Designing a minibinder for ribosomal protein uL29

How can a binder cover exposed hydrophobic side chains while accommodating the charged and polar groups beside them? That is the problem at this largely helical site on bacterial large ribosomal subunit protein uL29.

Target sequence: MKMNEMRDLTLQELEAKEREMAEELFNMKLRHGLGQLDNPLNIRKARRDLARIKSLLSERQQERAQ

Starting binder, 85 residues: SPYDDFSPAEHEAKMAELRAQILGIIPQVRREPDPRRQARLARQIIPLLRELVDAVSPADPGEKAKVRGLIRFAEGQLRRVEARI

Every structure and binding outcome here is a computed prediction, not a measurement. Each mutant is built on and compared with the current lead, initially the starting binder. Target residues are labelled as such; all others are the binder's.

1. Problem: What would you expect from p.Leu52Glu + p.Leu70Arg? Solution: Expect roughly unchanged binding. In helix 3, Leu70 covers target Lys29, Leu30, Gly33 and Leu34. The mutant sits differently, with Arg70 touching target Phe26 and Leu30 and forming a possibly compensating salt bridge to target Glu23. Position 52, in helix 2, only grazes the target either way. The lead stays.

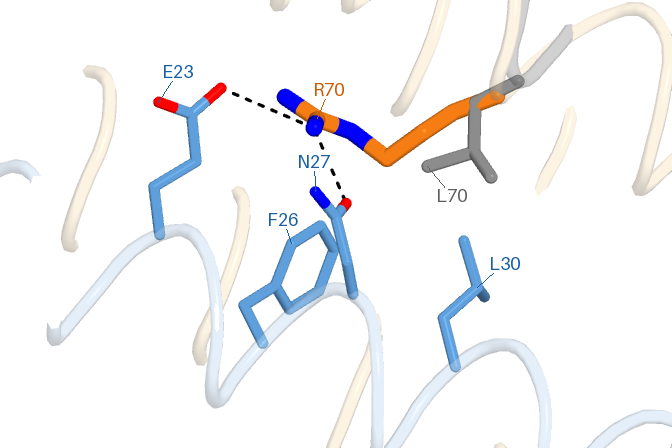
Position 70 in p.Leu70Arg (old side chain gray, new orange) near target Glu23, Phe26 and Leu30 (blue), with the old binder overlaid on the new pose. Here and below, any dashes link polar atoms that lie close in one sampled model; only those that persist from model to model count as bonds in the text.

2. Problem: After p.Leu23Thr + p.Leu70Trp, does the binder bind more or less avidly? Solution: Less avidly, the model suggests. The pose changes: position 23, in helix 1, leaves target Arg31, Leu34 and Gln36 for target Phe26 and Lys29, while Trp70 hydrogen-bonds to target Asn27. Neither position now covers target Leu34, a plausible cost. Both edits are dropped.

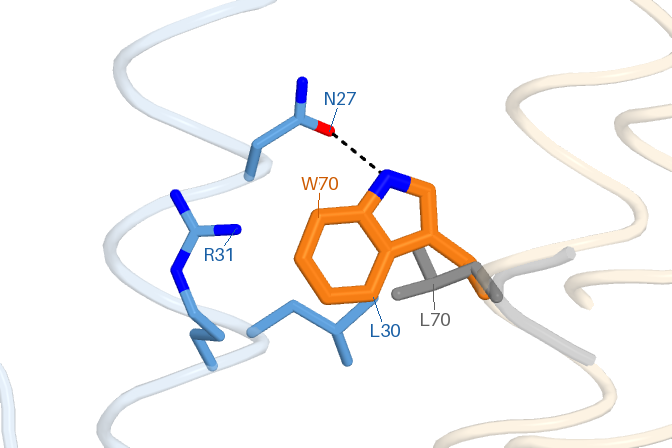
The p.Leu70Trp edit near target Asn27, Leu30 and Arg31, with the old binder overlaid on the new pose.

3. Problem: Is binding enhanced by p.Gln28Glu + p.Arg84Gln? Solution: No, predicted binding is essentially unaltered. Position 28, in helix 1, makes no lasting contact either way. In helix 3, Gln84 gives up a salt bridge to target Glu18 but removes a like charge beside target Arg19, effects that may cancel. The lead stays.

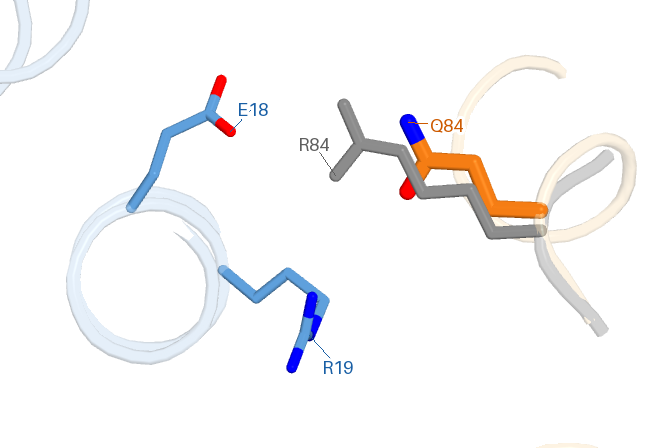
The p.Arg84Gln edit near target Glu18 and Arg19.

4. Problem: If we make p.Arg30Met, do we lose affinity? Solution: No, we gain predicted affinity. In helix 1, Arg30 pairs with target Glu24 and touches target Asn27; Met30 lies against target Glu23 and Asn27. Nonpolar packing may be worth more here than a salt bridge competing with water. This mutant becomes the current lead.

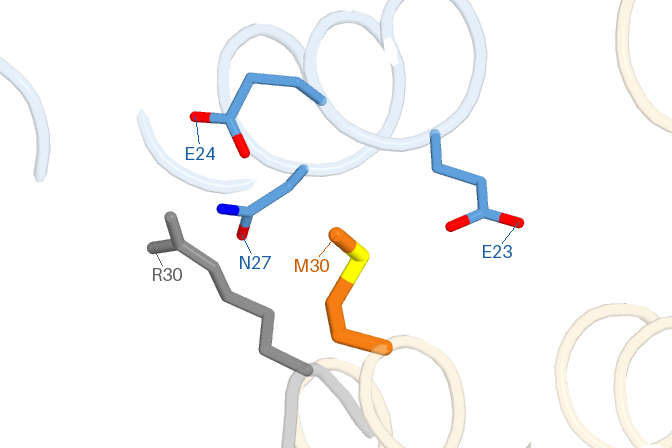
The p.Arg30Met edit near target Glu23, Glu24 and Asn27.

5. Problem: What would you expect from p.Met30His + p.Gln77Val? Solution: Expect weaker binding, likely. His30 replaces methionine's packing with a hydrogen bond to target Glu23. In helix 3, Val77 meets target Phe26, which Gln77 only brushed, while Ile45 loses that ring. Lost packing may be responsible, but the edits cannot be separated. Neither is kept.

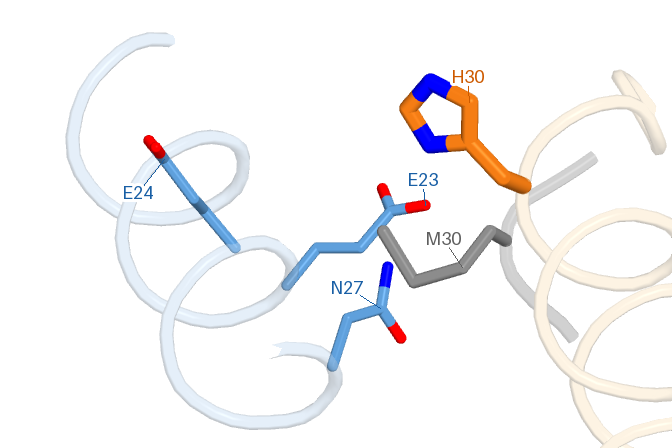
The p.Met30His edit near target Glu23, Glu24 and Asn27.

6. Problem: After p.Ile26Leu + p.Phe73Leu, is binding more or less avid? Solution: More avid, by prediction. In helix 1, Leu26 retains target Leu30 and trades target Asn27 for target Phe26 and Arg31. In helix 3, Leu73 retains target Phe26 and Lys29 and trades target Leu25 for target Leu30. Together the leucines may fit this hydrophobic patch better, although Arg84 loses its salt bridge. Both join the current lead.

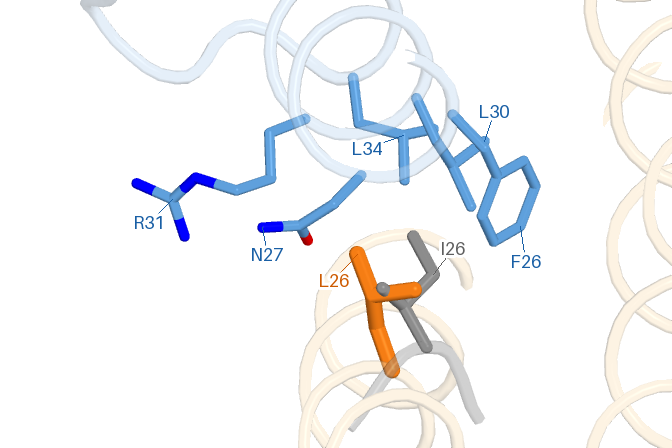
The p.Ile26Leu edit near target Phe26, Asn27, Leu30 and Arg31.

7. Problem: Is binding enhanced by p.Leu73Tyr + p.Ala74Ile? Solution: No, predicted binding is diminished. Ala74, in helix 3, scarcely reaches target Phe26. Ile74 presses against target Phe26 and Leu30, while position 73 loses the latter, so the added bulk may disturb neighbouring packing. The lead stays.

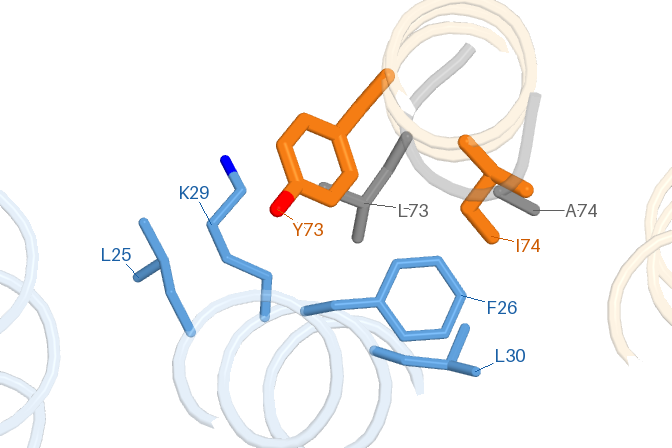
The p.Leu73Tyr + p.Ala74Ile edits near target Phe26, Lys29 and Leu30.

8. Problem: If we make p.Arg19Trp, do we lose affinity? Solution: Yes, predicted affinity falls sharply. The binder's Arg19, in helix 1, rests on target Leu34. A rigid indole may not fit where the flexible arginine does, but the mutant has no reliable pose to show this. The edit is dropped.

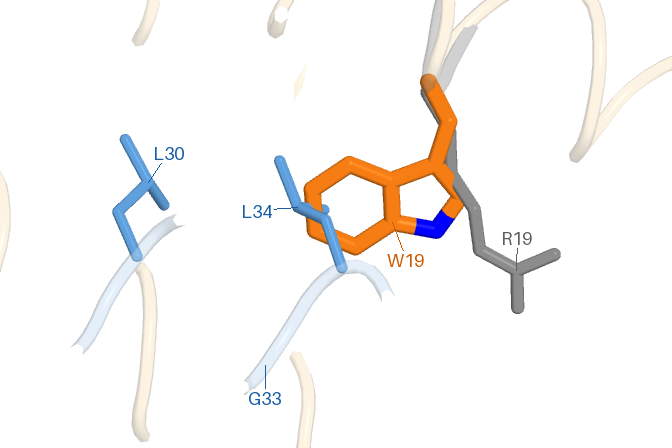
The p.Arg19Trp edit overlaid on the earlier pose, near target Leu30, Gly33 and Leu34.

9. Problem: What would you expect from p.Ile45Leu + p.Lys66Gln? Solution: Expect roughly unchanged binding. Position 45, in helix 2, loosens its contact with target Leu30, while position 66, in helix 3, skims target Gly33 before and after. Both seem peripheral. The lead stays.

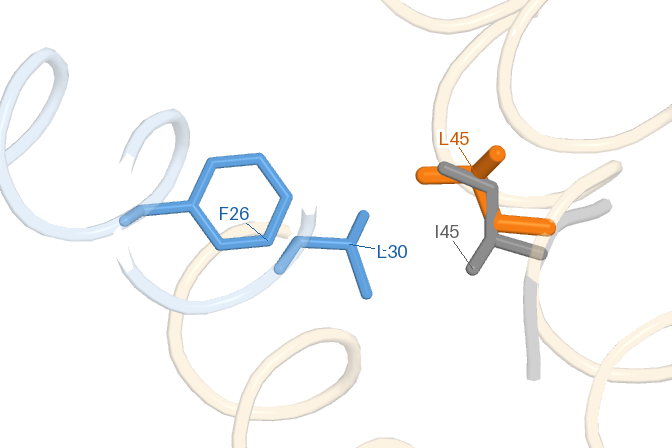
The p.Ile45Leu edit near target Phe26 and Leu30.

10. Problem: After p.Ala74Arg, is binding more or less avid? Solution: Far less avid, the model suggests, and the binder cannot be placed with confidence. Alanine's spot beside target Phe26 probably lacks room for a long, charged side chain. The edit is dropped.

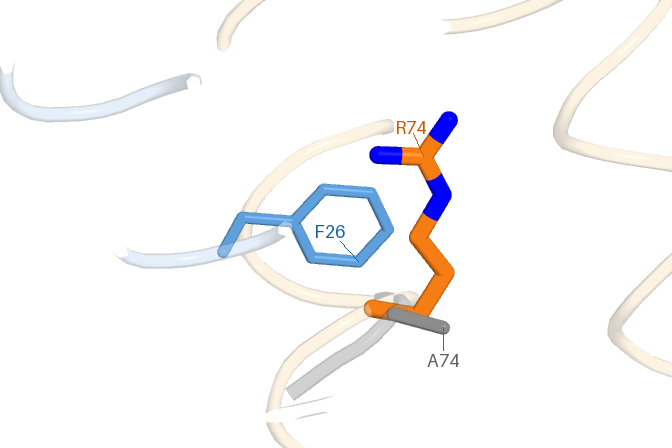
The p.Ala74Arg edit overlaid on the earlier pose, near target Phe26.

11. Problem: Is binding enhanced by p.Leu23Thr + p.Ala74Trp? Solution: No, predicted binding is greatly diminished. No dependable pose emerges. Threonine may forfeit Leu23's packing against target Arg31, Leu34 and Gln36, and tryptophan may crowd target Phe26. Neither is kept.

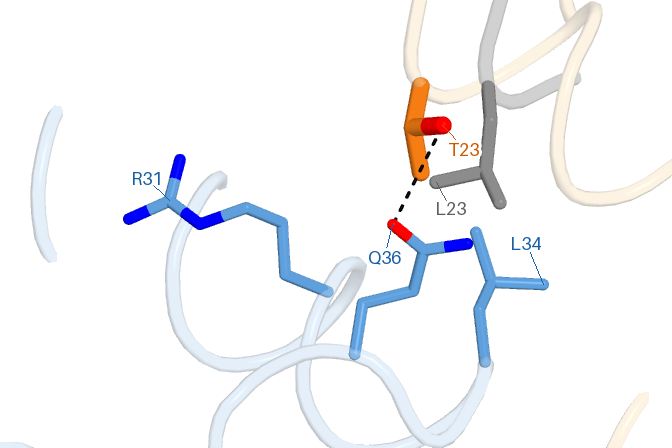
The p.Leu23Thr edit near target Arg31, Leu34 and Gln36.

12. Problem: If we make p.Arg19Leu + p.Leu73Met, do we lose affinity? Solution: Yes, computed affinity falls steeply. In the current lead, Arg19 touches target Leu34, and Leu73 covers target Phe26, Lys29 and Leu30. The mutant's placement is too uncertain for contacts to explain the loss. The lead stays.

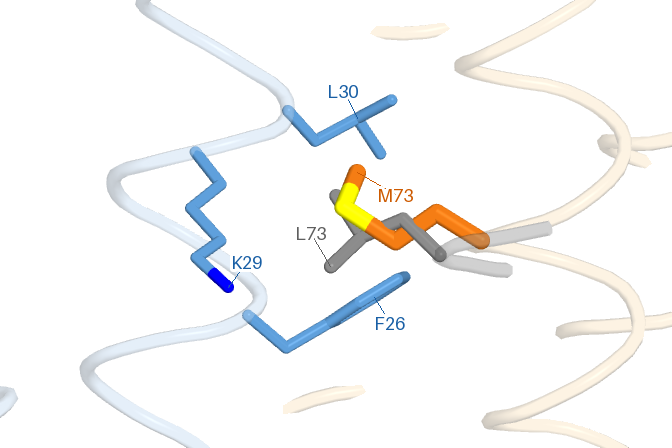
The p.Leu73Met edit near target Phe26, Lys29 and Leu30.

13. Problem: What would you expect from p.Leu73Tyr alone? Solution: Expect roughly unchanged binding. Tyrosine preserves leucine's contacts with target Phe26, Lys29 and Leu30. This points to Ile74 as the liability in mutant 7, at least alongside Tyr73. The lead keeps Leu73.

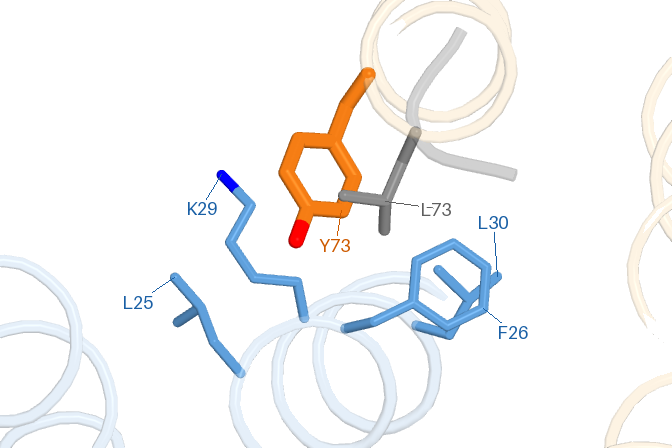
The p.Leu73Tyr edit near target Leu25, Phe26, Lys29 and Leu30.

14. Problem: After p.Leu70Ala + p.Arg80Lys, is binding more or less avid? Solution: Less avid, by prediction. Leu70 spans target Leu30, Gly33 and Leu34, whereas alanine only brushes the first. Further along helix 3, Lys80 loses arginine's contact with target Ala22. Ile45 and Leu73 also release target Leu30, suggesting a generally looser interface. Both edits are dropped.

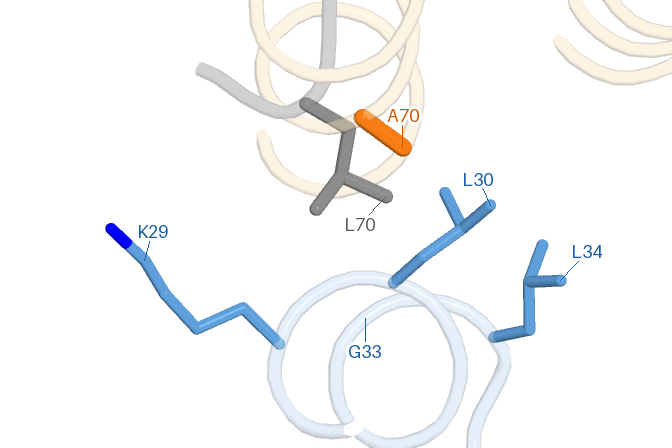
The p.Leu70Ala edit near target Leu30, Gly33 and Leu34.

15. Problem: Is binding enhanced by p.Ala74Thr + p.Gln77Leu? Solution: Yes, predicted binding is enhanced. Thr74 meets target Phe26 more fully than alanine does, and Leu77 keeps that ring while adding target Glu23. Elsewhere, Gln38 gains a hydrogen bond to target Glu23, and Arg80 a salt bridge to target Glu18, though it nears the like-charged target Lys54. The pair may enclose the ring more snugly. Both join the current lead.

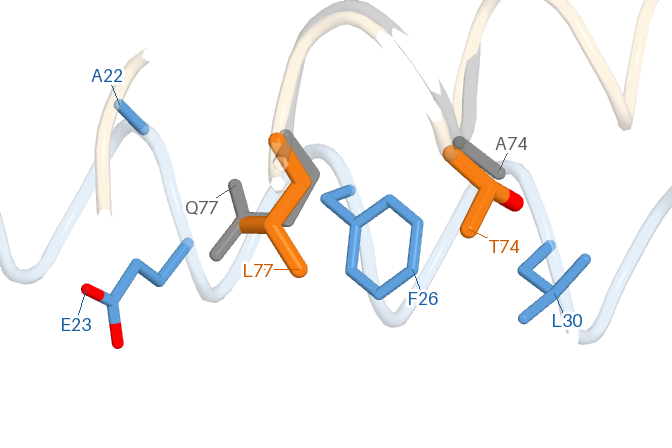
The p.Ala74Thr + p.Gln77Leu edits near target Ala22, Glu23, Phe26 and Leu30.

16. Problem: If we make p.Met30Gln + p.Leu77Arg, do we lose affinity? Solution: Yes, predicted affinity falls. Gln30 hydrogen-bonds to target Glu24 and Asn27 but loses methionine's contact with target Glu23. Arg77 keeps leucine's partners, while Arg80 leaves target Ala22. The new bonds may not repay the cost of stripping water from polar groups. Neither edit is kept.

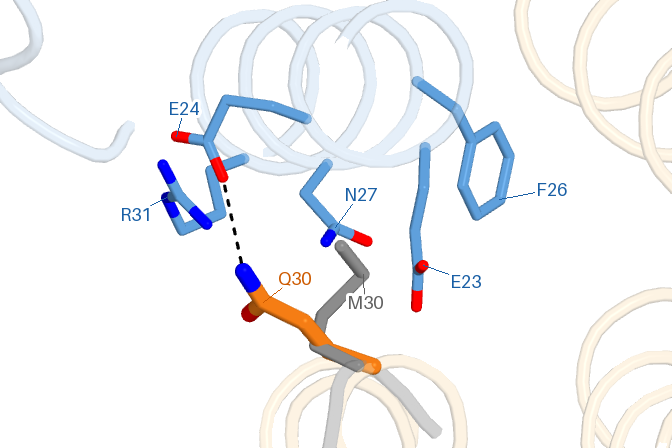
The p.Met30Gln edit near target Glu23, Glu24 and Asn27.

17. Problem: What would you expect from p.Lys66Met + p.Leu73Phe? Solution: Expect much weaker binding. Lys66 only grazes target Gly33, Leu73 lies across target Phe26, Lys29 and Leu30, and the mutant yields no trustworthy pose. Earlier leads accommodate Phe73, so the contacts leave this loss unexplained. The lead stays.

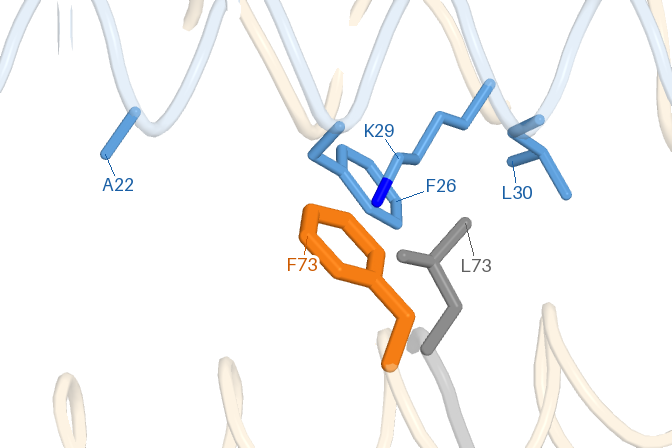
The p.Leu73Phe edit overlaid on the earlier pose, near target Phe26, Lys29 and Leu30.

The best design overall is mutant 15, predicted to bind far better than the start. It carries p.Ile26Leu + p.Arg30Met + p.Phe73Leu + p.Ala74Thr + p.Gln77Leu.

Final sequence: SPYDDFSPAEHEAKMAELRAQILGILPQVMREPDPRRQARLARQIIPLLRELVDAVSPADPGEKAKVRGLIRLTEGLLRRVEARI

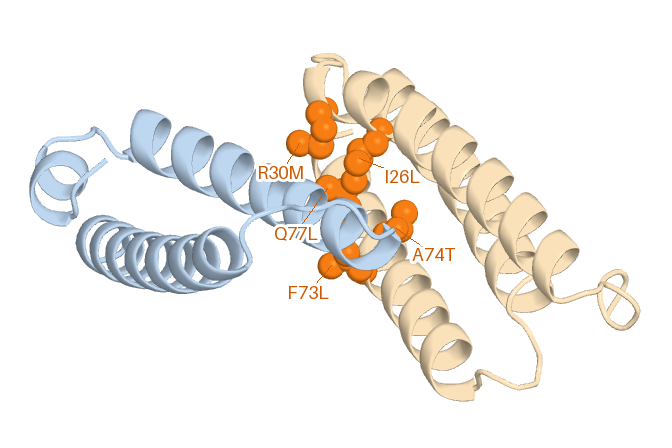
The final complex, with the target pale blue, the binder pale orange and side chains that differ from the start as orange spheres.

What does this target want? The predictions favor nonpolar packing from helices 1 and 3 around target Phe26, Leu30 and Leu34. Leucines at binder positions 23, 26, 70, 73 and 77 supply most of it, with tyrosine tolerated at 73, while Arg19 and Ile22 help cover target Leu34. They also favor methionine at 30, against target Glu23 and Asn27, and a small residue at 74, such as threonine when paired with Leu77. Gln38 and Arg80 add polar contacts to target glutamates.

The predictions disfavor bulk at 74 and tryptophan at 19. Less certainly, because these edits come in pairs, they disfavor shortening Leu23 or Leu70 and exchanging Met30's packing for hydrogen bonds.